The target, a DUF5655 domain-containing protein from Oscillospiraceae, had this sequence: MTAQVLEFLGGNPGRTALFEAMERVISELGDCELSVAKTQISWGNPFKFAFLSNPPRSLVRQGRAEDCLLLSFGLDHREEHPRIAAAANPYPDRWTHHVVLAEPGDIDETVKNWLECGYIFAKLKKRRR

The starting design, a 69-residue minibinder, had this one: MSKLEKIREEFKKVLEEYDPFDDENKIAQKFAEILEKYGIEELFDYNNGQPLGIMDAIEALIEKEKLKQ

The two are predicted to dock like this:
Amino acid sequence: MTAQVLEFLGGNPGRTALFEAMERVISELGDCELSVAKTQISWGNPFKFAFLSNPPRSLVRQGRAEDCLLLSFGLDHREEHPRIAAAANPYPDRWTHHVVLAEPGDIDETVKNWLECGYIFAKLKKRRR
Amino acid sequence: MSKLEKIREEFKKVLEEYDPFDDENKIAQKFAEILEKYGIEELFDYNNGQPLGIMDAIEALIEKEKLKQ
Repeated sequence: MTAQVLEFLGGNPGRTALFEAMERVISELGDCELSVAKTQISWGNPFKFAFLSNPPRSLVRQGRAEDCLLLSFGLDHREEHPRIAAAANPYPDRWTHHVVLAEPGDIDETVKNWLECGYIFAKLKKRRR
Repeated sequence: MSKLEKIREEFKKVLEEYDPFDDENKIAQKFAEILEKYGIEELFDYNNGQPLGIMDAIEALIEKEKLKQ
């Protein structure tokens, strides 16, 4: 784990466990790069397909927002699922979905499938260029 | 002001008016228009149209320019 990632997580054990669970799932998808910025950690190759950020308190129903991370991922369609806390559609065929992660078990088969779809969608954008 | 700093200022004005999660579609559409105005609309798709990610990318590019000086 890089110093930039550690700084973003702020030494928070819960957030660190979430990040490690995310890295395990992301590593199974294929080649990609991790980037750390001011407000988000992201993965891309080079189009970014998954993001971790601080959730707004309004999206956190249980526990402390400081112990959670917000997962964001992009698809070419609207995904309907109770776990999706918010979604945005700034362009046709461009959907961003937001999921609150509170514990490592939240990164389950449903999330894995979404991340795989997002990874493929981002790679198709690169090939169309 | 540099091109990137002008873009950042336009983005900040949008964010003063709207909430990045409650108004995400509107913000993303305005960011896309601004990026097109300055000829770097590809940055939108690189960041999946996500306003926070687009702002982060602009801030990183500005920092990179400062380090070259």

The site lay across target strands bearing Phe51, Thr96 and His98, and the loops around them. Binder helix 2 met the target stretch from Ala88 to Tyr91, while helix 3 lay against target Phe47 and the basic residues Lys48, Arg94, Lys125 and Arg129. The binder's next loop crossed target Phe51, and helix 4 reached the target segment from Ala37 to Gln40. All structures and outcomes here were computed, and none was confirmed by experiment.

Round 1 made p.Gln50Asp + p.Gly53Val in the starting design, the initial baseline. Binder Gln50, in the loop before helix 4, hydrogen-bonded to target Gln40 and rested on target Phe51; binder Gly53, in helix 4, only grazed that glutamine. In predicted binding, the advantage went to the baseline by a wide margin. The variant could not be placed reliably on the target. A charge beside an aromatic ring or crowding by valine might have been responsible, but the two were not separated.

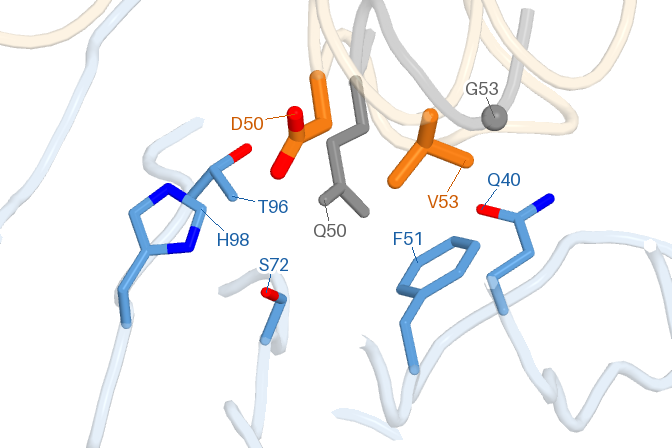
The p.Gln50Asp + p.Gly53Val substitutions, with old side chains in gray, new ones in orange and target residues, including Gln40 and Phe51, in blue. Only one of the repeated predictions is pictured each time, with dashes for its possible hydrogen bonds; some don't hold up in repeat predictions, and the text doesn't count them.

Round 2 tried p.Asn25Ser + p.Asn48Gly. Binder Asn25, in helix 2, lay against target Ala88 and Asn89, bonding to the latter's backbone. Binder loop residue Asn48 touched target Phe51 and hydrogen-bonded to target Thr96 and Lys125. With both substitutions, binding was expected to be better, and the variant became the baseline. Ser25 kept the backbone bond, whereas Gly48 merely brushed target Arg94 and Thr96, and binder Asp45 lost its backbone bond to target Lys125. Glycine may have let the loop relax, although neither substitution could be credited alone.

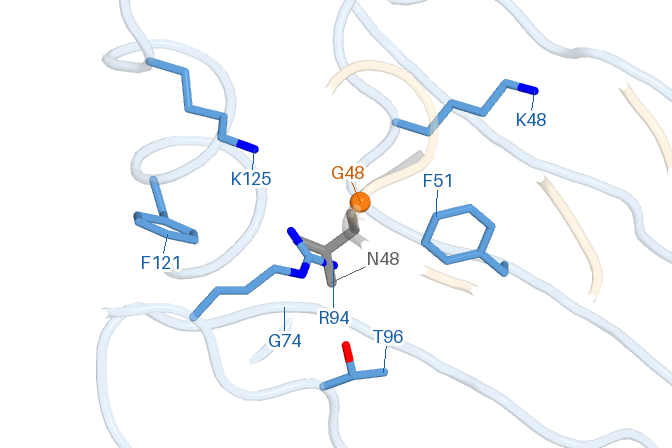
The p.Asn48Gly substitution among target Phe51, Arg94, Thr96 and Lys125.

Round 3 introduced p.Asp56Gln in helix 4. Binder Asp56 sat against target Ala37, Lys38 and Thr39, hydrogen-bonding to the threonine's backbone and side chain. The variant's modelled binding was severely impaired, and no trustworthy pose emerged. A short carboxylate is well suited to accepting hydrogen bonds from a loop, and the longer, neutral glutamine probably could not reproduce that geometry.

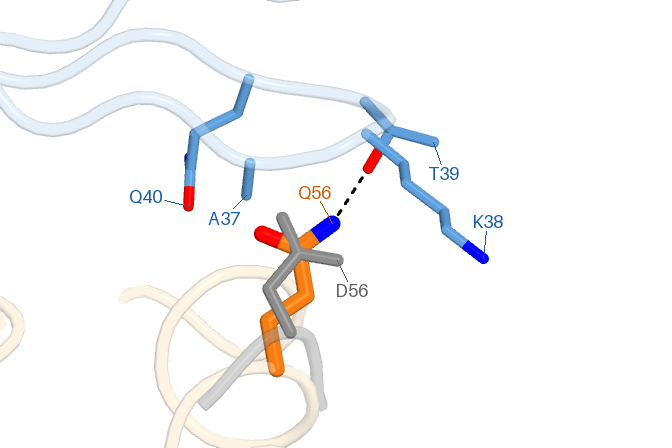
The p.Asp56Gln substitution beside target Ala37, Lys38, Thr39 and Gln40.

Round 4 put p.Asp56Phe at the same spot, replacing the aspartate that held target Thr39. Relative to the baseline, the predicted interaction was much weaker. The binder's placement was again uncertain, plausibly because a phenyl ring could not replace the aspartate's hydrogen bonds.

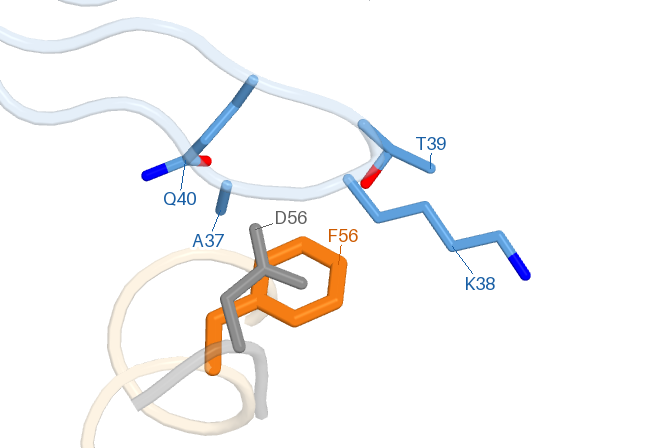
The p.Asp56Phe substitution with target residues Ala37 through Gln40.

Round 5 combined p.Leu52Ser + p.Asp56Trp in helix 4, where the leucine leaned on target Gln40 and the aspartate engaged the adjoining target loop. The binding prediction strongly favored the baseline. There was no dependable pose to inspect. Losing the aspartate could have sufficed, so little could be concluded about the serine.

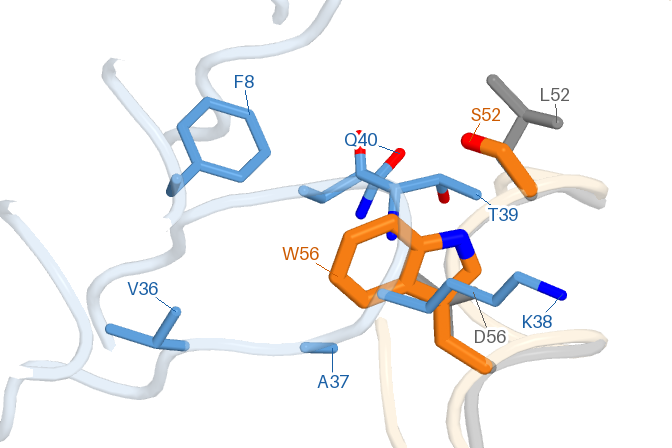
The p.Leu52Ser + p.Asp56Trp variant laid onto the earlier design's pose, near target Phe8 and Val36 through Gln40.

Round 6 tested p.Glu41Ile, at a helix 3 glutamate with no persistent contact with the target. With this substitution, binding was expected to be far poorer. The complex could not be modelled with confidence, and the contacts did not explain why. An effect on the binder's own fold or charge balance was one possibility.

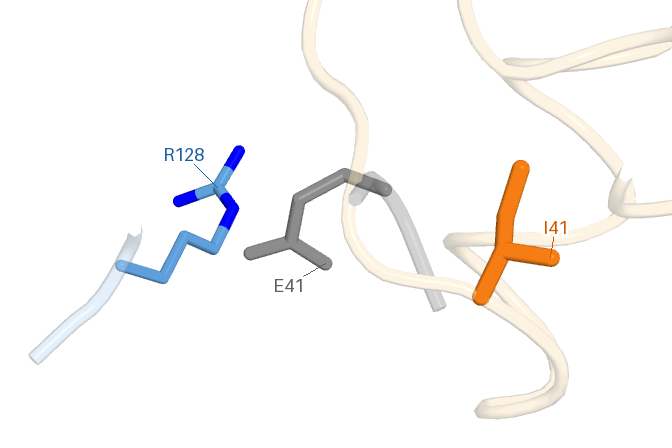
The p.Glu41Ile variant laid onto the earlier design's pose, with target Arg128.

Round 7 made p.Gly48Ser, where the binder's glycine had only skimmed target Arg94 and Thr96. Computed binding was badly impaired. Yet the serine lay against target Phe51 and hydrogen-bonded to the backbone of target Lys48. This suggested that the loop benefited more from glycine's small size or backbone freedom than from added contacts.

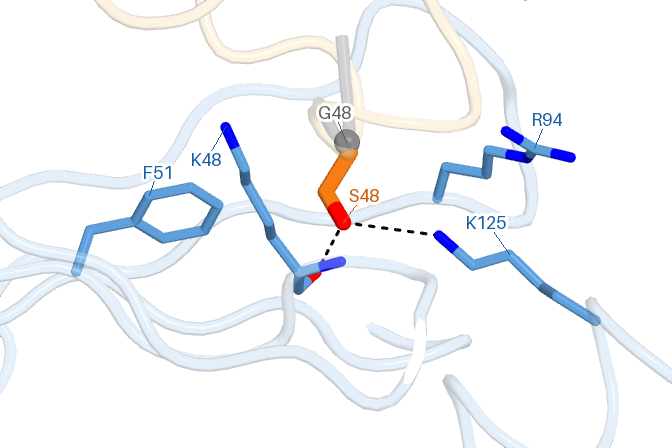
The p.Gly48Ser substitution with target Lys48, Phe51, Arg94 and Lys125.

Round 8 tried p.Phe21Val in the binder loop before helix 2, whose phenylalanine touched target Pro56, Leu70 and His98. The modelled interaction was stronger than the baseline's, and the substitution was carried forward. Valine kept only the contact with target Pro56. A compact hydrophobic group perhaps fitted this edge more comfortably, though the contacts alone did not account for the gain.

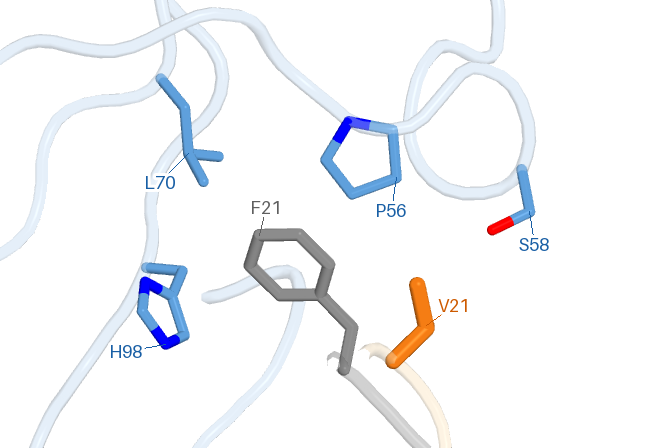
The p.Phe21Val substitution near target Pro56, Ser58, Leu70 and His98.

Round 9 paired p.Ser25Gln + p.Gln29Phe in helix 2. The serine bonded to the backbone of target Asn89, and the glutamine rested on target Pro90. The baseline, now carrying Val21, had a large predicted advantage in binding. Binder Gln25 added contacts with target Ala88 and the Asn89 side chain, and Phe29 stayed on the proline. However, binder Tyr46 came off target Phe47, and binder Leu52 off target Gln40. Extra bulk on helix 2 may have disturbed the seating of the other helices.

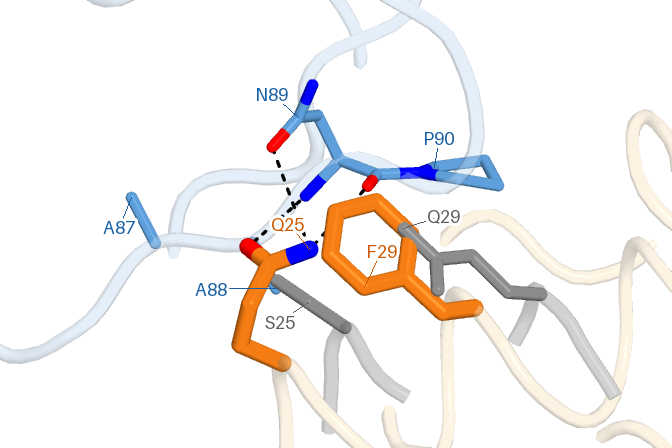
The p.Ser25Gln + p.Gln29Phe substitutions along target Ala87 through Pro90.

Round 10 made p.Tyr46Gln + p.Asn47Asp in helix 3. Binder Tyr46 lay on target Pro46 and Phe47 and shared a main-chain hydrogen bond with target Lys48, to which binder Asn47 also bonded. With this pair, binding was predicted to be poorer. Asp47 formed a salt bridge to that lysine, but Gln46 scarcely reached the target. Binder Asp45 also lost its packing against target Lys125, and binder Gly53 its backbone bond to target Gln40. The new charge pair apparently could not make up for the lost aromatic packing.

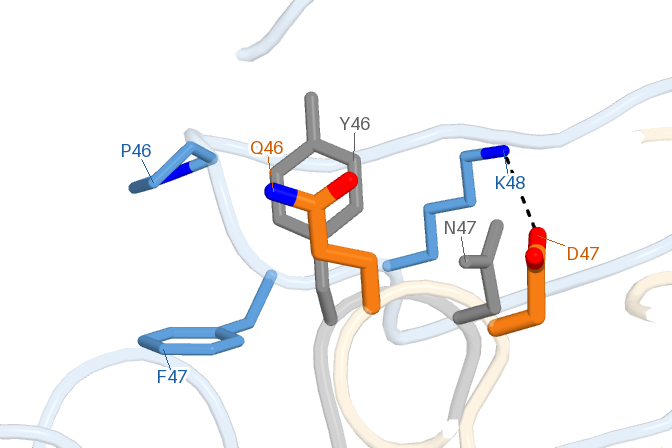
The p.Tyr46Gln + p.Asn47Asp substitutions beside target Pro46, Phe47 and Lys48.

Round 11 tested p.Gln29Trp, at the binder glutamine lying on target Pro90. The variant's predicted binding was impaired. Tryptophan kept the proline contact and bonded to the backbone of target Asn89, but binder Ala32 left target Tyr91, and binder Asp45 lost both target Phe47 and its salt bridge to target Arg94. As in round 9, a large ring here seemed to be accommodated at a cost elsewhere.

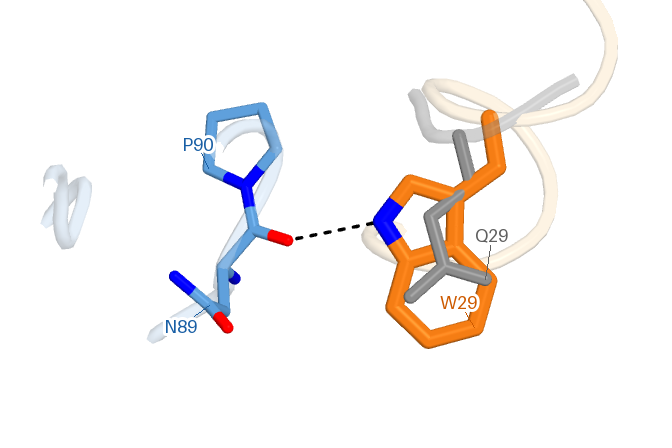
The p.Gln29Trp substitution with target Asn89 and Pro90.

Round 12 introduced p.Gln50Phe + p.Gly53Asn. In this baseline, binder Gln50 rested on target Phe51, and the backbone of binder Gly53 bonded to target Gln40. The computed interaction became much weaker. The binder shifted, with Phe50 meeting target Pro56, Leu70 and His98, and Asn53 bonding to target Thr39 and Ser53. Meanwhile binder Phe44 left target Pro90, and binder Tyr46 left target Pro46 and Phe47. The new contacts probably came at the expense of helix 3's aromatic packing.

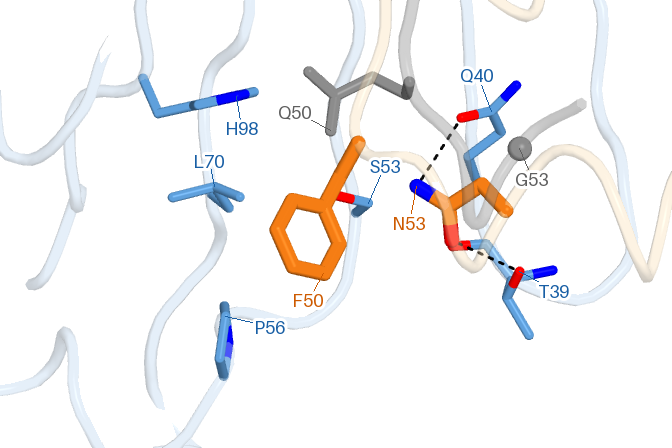
The p.Gln50Phe + p.Gly53Asn substitutions, with the old binder laid onto the new pose, near target Thr39, Gln40, Ser53, Pro56, Leu70 and His98.

Round 13 tried p.Phe44Leu + p.Gln50Glu. Binder Phe44, in helix 3, covered target Pro90 and Tyr91, while binder Gln50 lay on target Phe51. On modelled binding, the baseline came out far ahead. The pose moved, and Glu50 gained a salt bridge to target Arg94 and a hydrogen bond to target Thr96. Leu44 hardly touched target Tyr91, binder Ala32 lost that ring, and binder Asp45 no longer rested on target Lys125. Either thinner packing or the pull of the new charge could have displaced the binder.

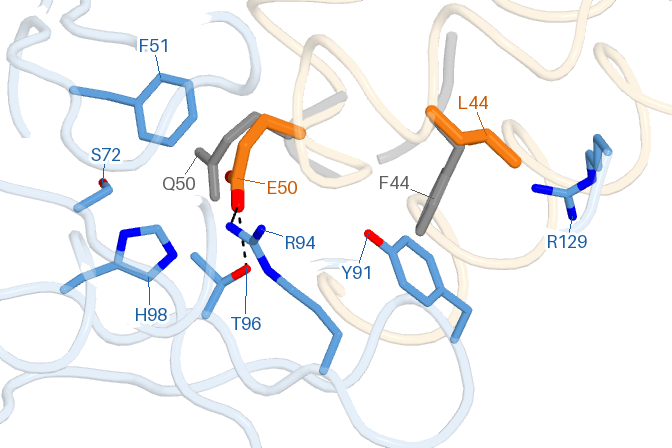
The p.Phe44Leu + p.Gln50Glu substitutions among target Phe51, Tyr91, Arg94 and Thr96.

Round 14 made p.Phe44Ile alone, again replacing the ring over target Pro90 and Tyr91. Binding was expected to be comparable, and the baseline was retained. Isoleucine held the tyrosine but not the proline, and binder Gln29 and Ala32 lost their packing on this patch. In exchange, binder Gln29 bonded to the target Asn89 backbone and the binder Gly48 backbone to target Arg94, while binder Asp45 switched its salt bridge from that arginine to target Arg128. Gains and losses seemingly cancelled.

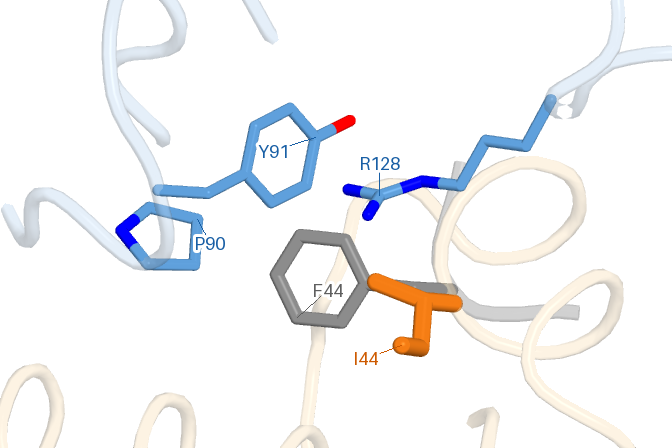
The p.Phe44Ile substitution with target Pro90, Tyr91 and Arg128.

Round 15 combined p.Gly48Asp + p.Asp56Phe. The binder's glycine lightly touched target Lys48, Phe51, Thr96 and Lys125, and its aspartate bonded to target Thr39. Modelled binding was impaired. Asp48 met target Phe51, bonded to the target Gly74 backbone and formed a salt bridge with target Lys125. Phe56 lay along target Ala37 to Gln40 without hydrogen bonds, and binder Gly53 lost its bond to target Gln40. The penalty was milder than in round 4, perhaps through compensation by Asp48, but the baseline had also changed.

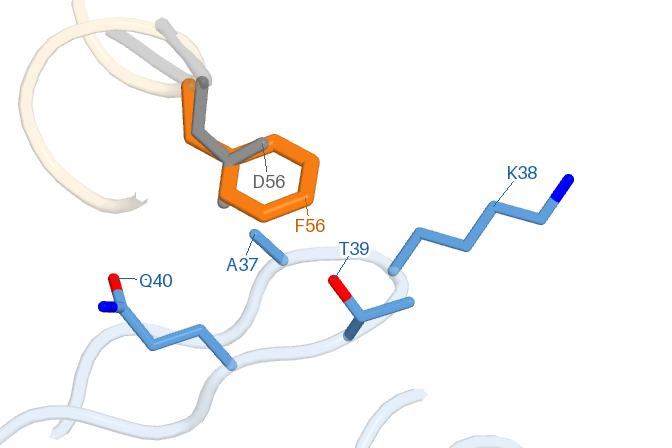
The p.Asp56Phe substitution alongside target Ala37, Lys38, Thr39 and Gln40.

Round 16 tested p.Gly48Asn + p.Leu52Gly, restoring asparagine at the loosely contacting loop glycine and removing the leucine that leaned on target Gln40. Relative to the baseline, the predicted interaction was weaker. Asn48 recovered its original contacts with target Phe51, Thr96 and Lys125, while Gly52 only grazed target Thr39 and Gln40. A less flexible loop could have contributed, as could lost packing and a helix destabilized by glycine.

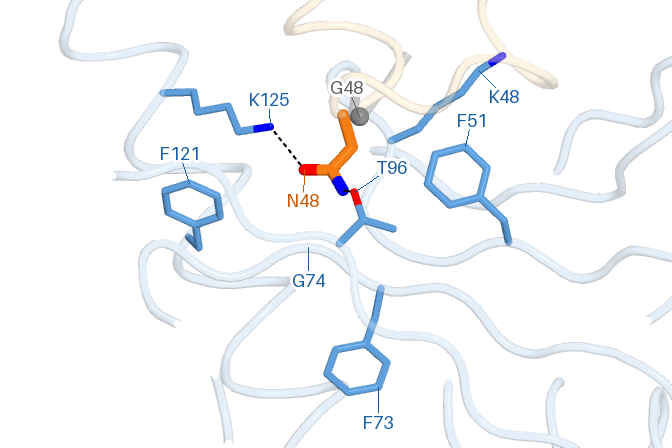
The p.Gly48Asn substitution among target Lys48, Phe51, Thr96 and Lys125.

Round 17 made p.Gln50Ile, at the binder glutamine over target Phe51. Predicted binding was essentially a tie, and the baseline stayed. Isoleucine contacted target Phe51 and Thr96, while binder Leu52 lost target Gln40. Position 50 therefore seemed not to require a polar side chain.

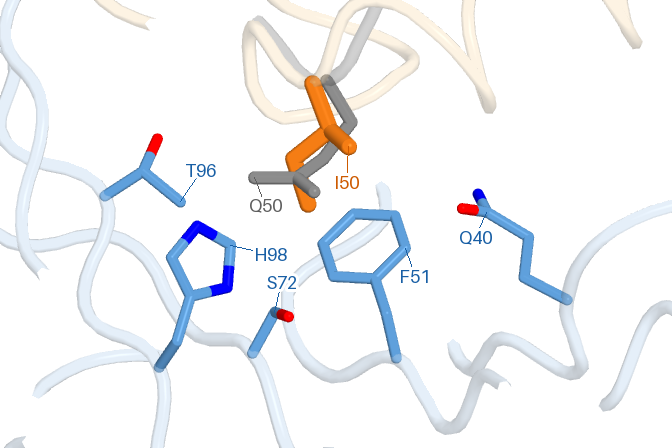
The p.Gln50Ile substitution near target Gln40, Phe51 and Thr96.

The best design came from round 8 and carried p.Phe21Val + p.Asn25Ser + p.Asn48Gly. It was predicted to bind far better than the start, with a confidently modelled interface.

Its sequence was: MSKLEKIREEFKKVLEEYDPVDDESKIAQKFAEILEKYGIEELFDYNGGQPLGIMDAIEALIEKEKLKQ

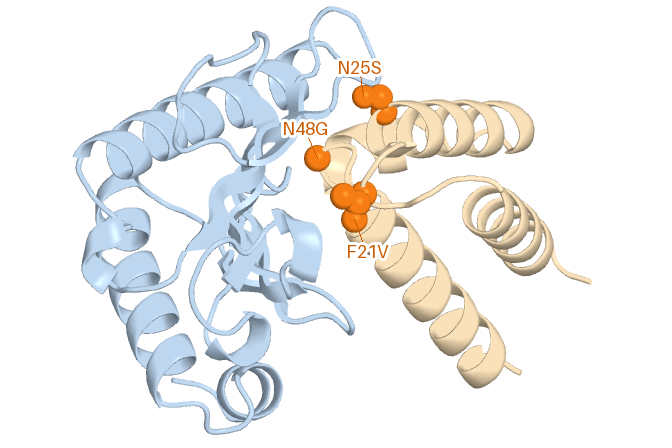
The whole final complex, with the target in pale blue, the binder in pale orange and side chains that differ from the start as orange spheres.

For this target, the predictions favored an aspartate at binder position 56, hydrogen-bonded to target Thr39; every variant lacking it fared worse. The favored helix 3 placed Tyr46 on target Pro46 and Phe47, Asn47 at target Lys48, and acidic Glu42 and Asp45 opposite target Arg129 and Arg94, although those acids were never varied. Binder position 44 accepted phenylalanine or isoleucine against target Tyr91, and position 50 glutamine or isoleucine over target Phe51. Elsewhere the predictions preferred compact binder residues, namely valine at 21, glycine at 48 and, less certainly, serine at 25 and glycine at 53, with Leu52 kept against target Gln40. They disfavored large aromatics at binder position 29, isoleucine in place of Glu41 and, on the evidence of paired substitutions only, an acid or phenylalanine at 50. A new local contact was generally a poor trade when it loosened the packing elsewhere.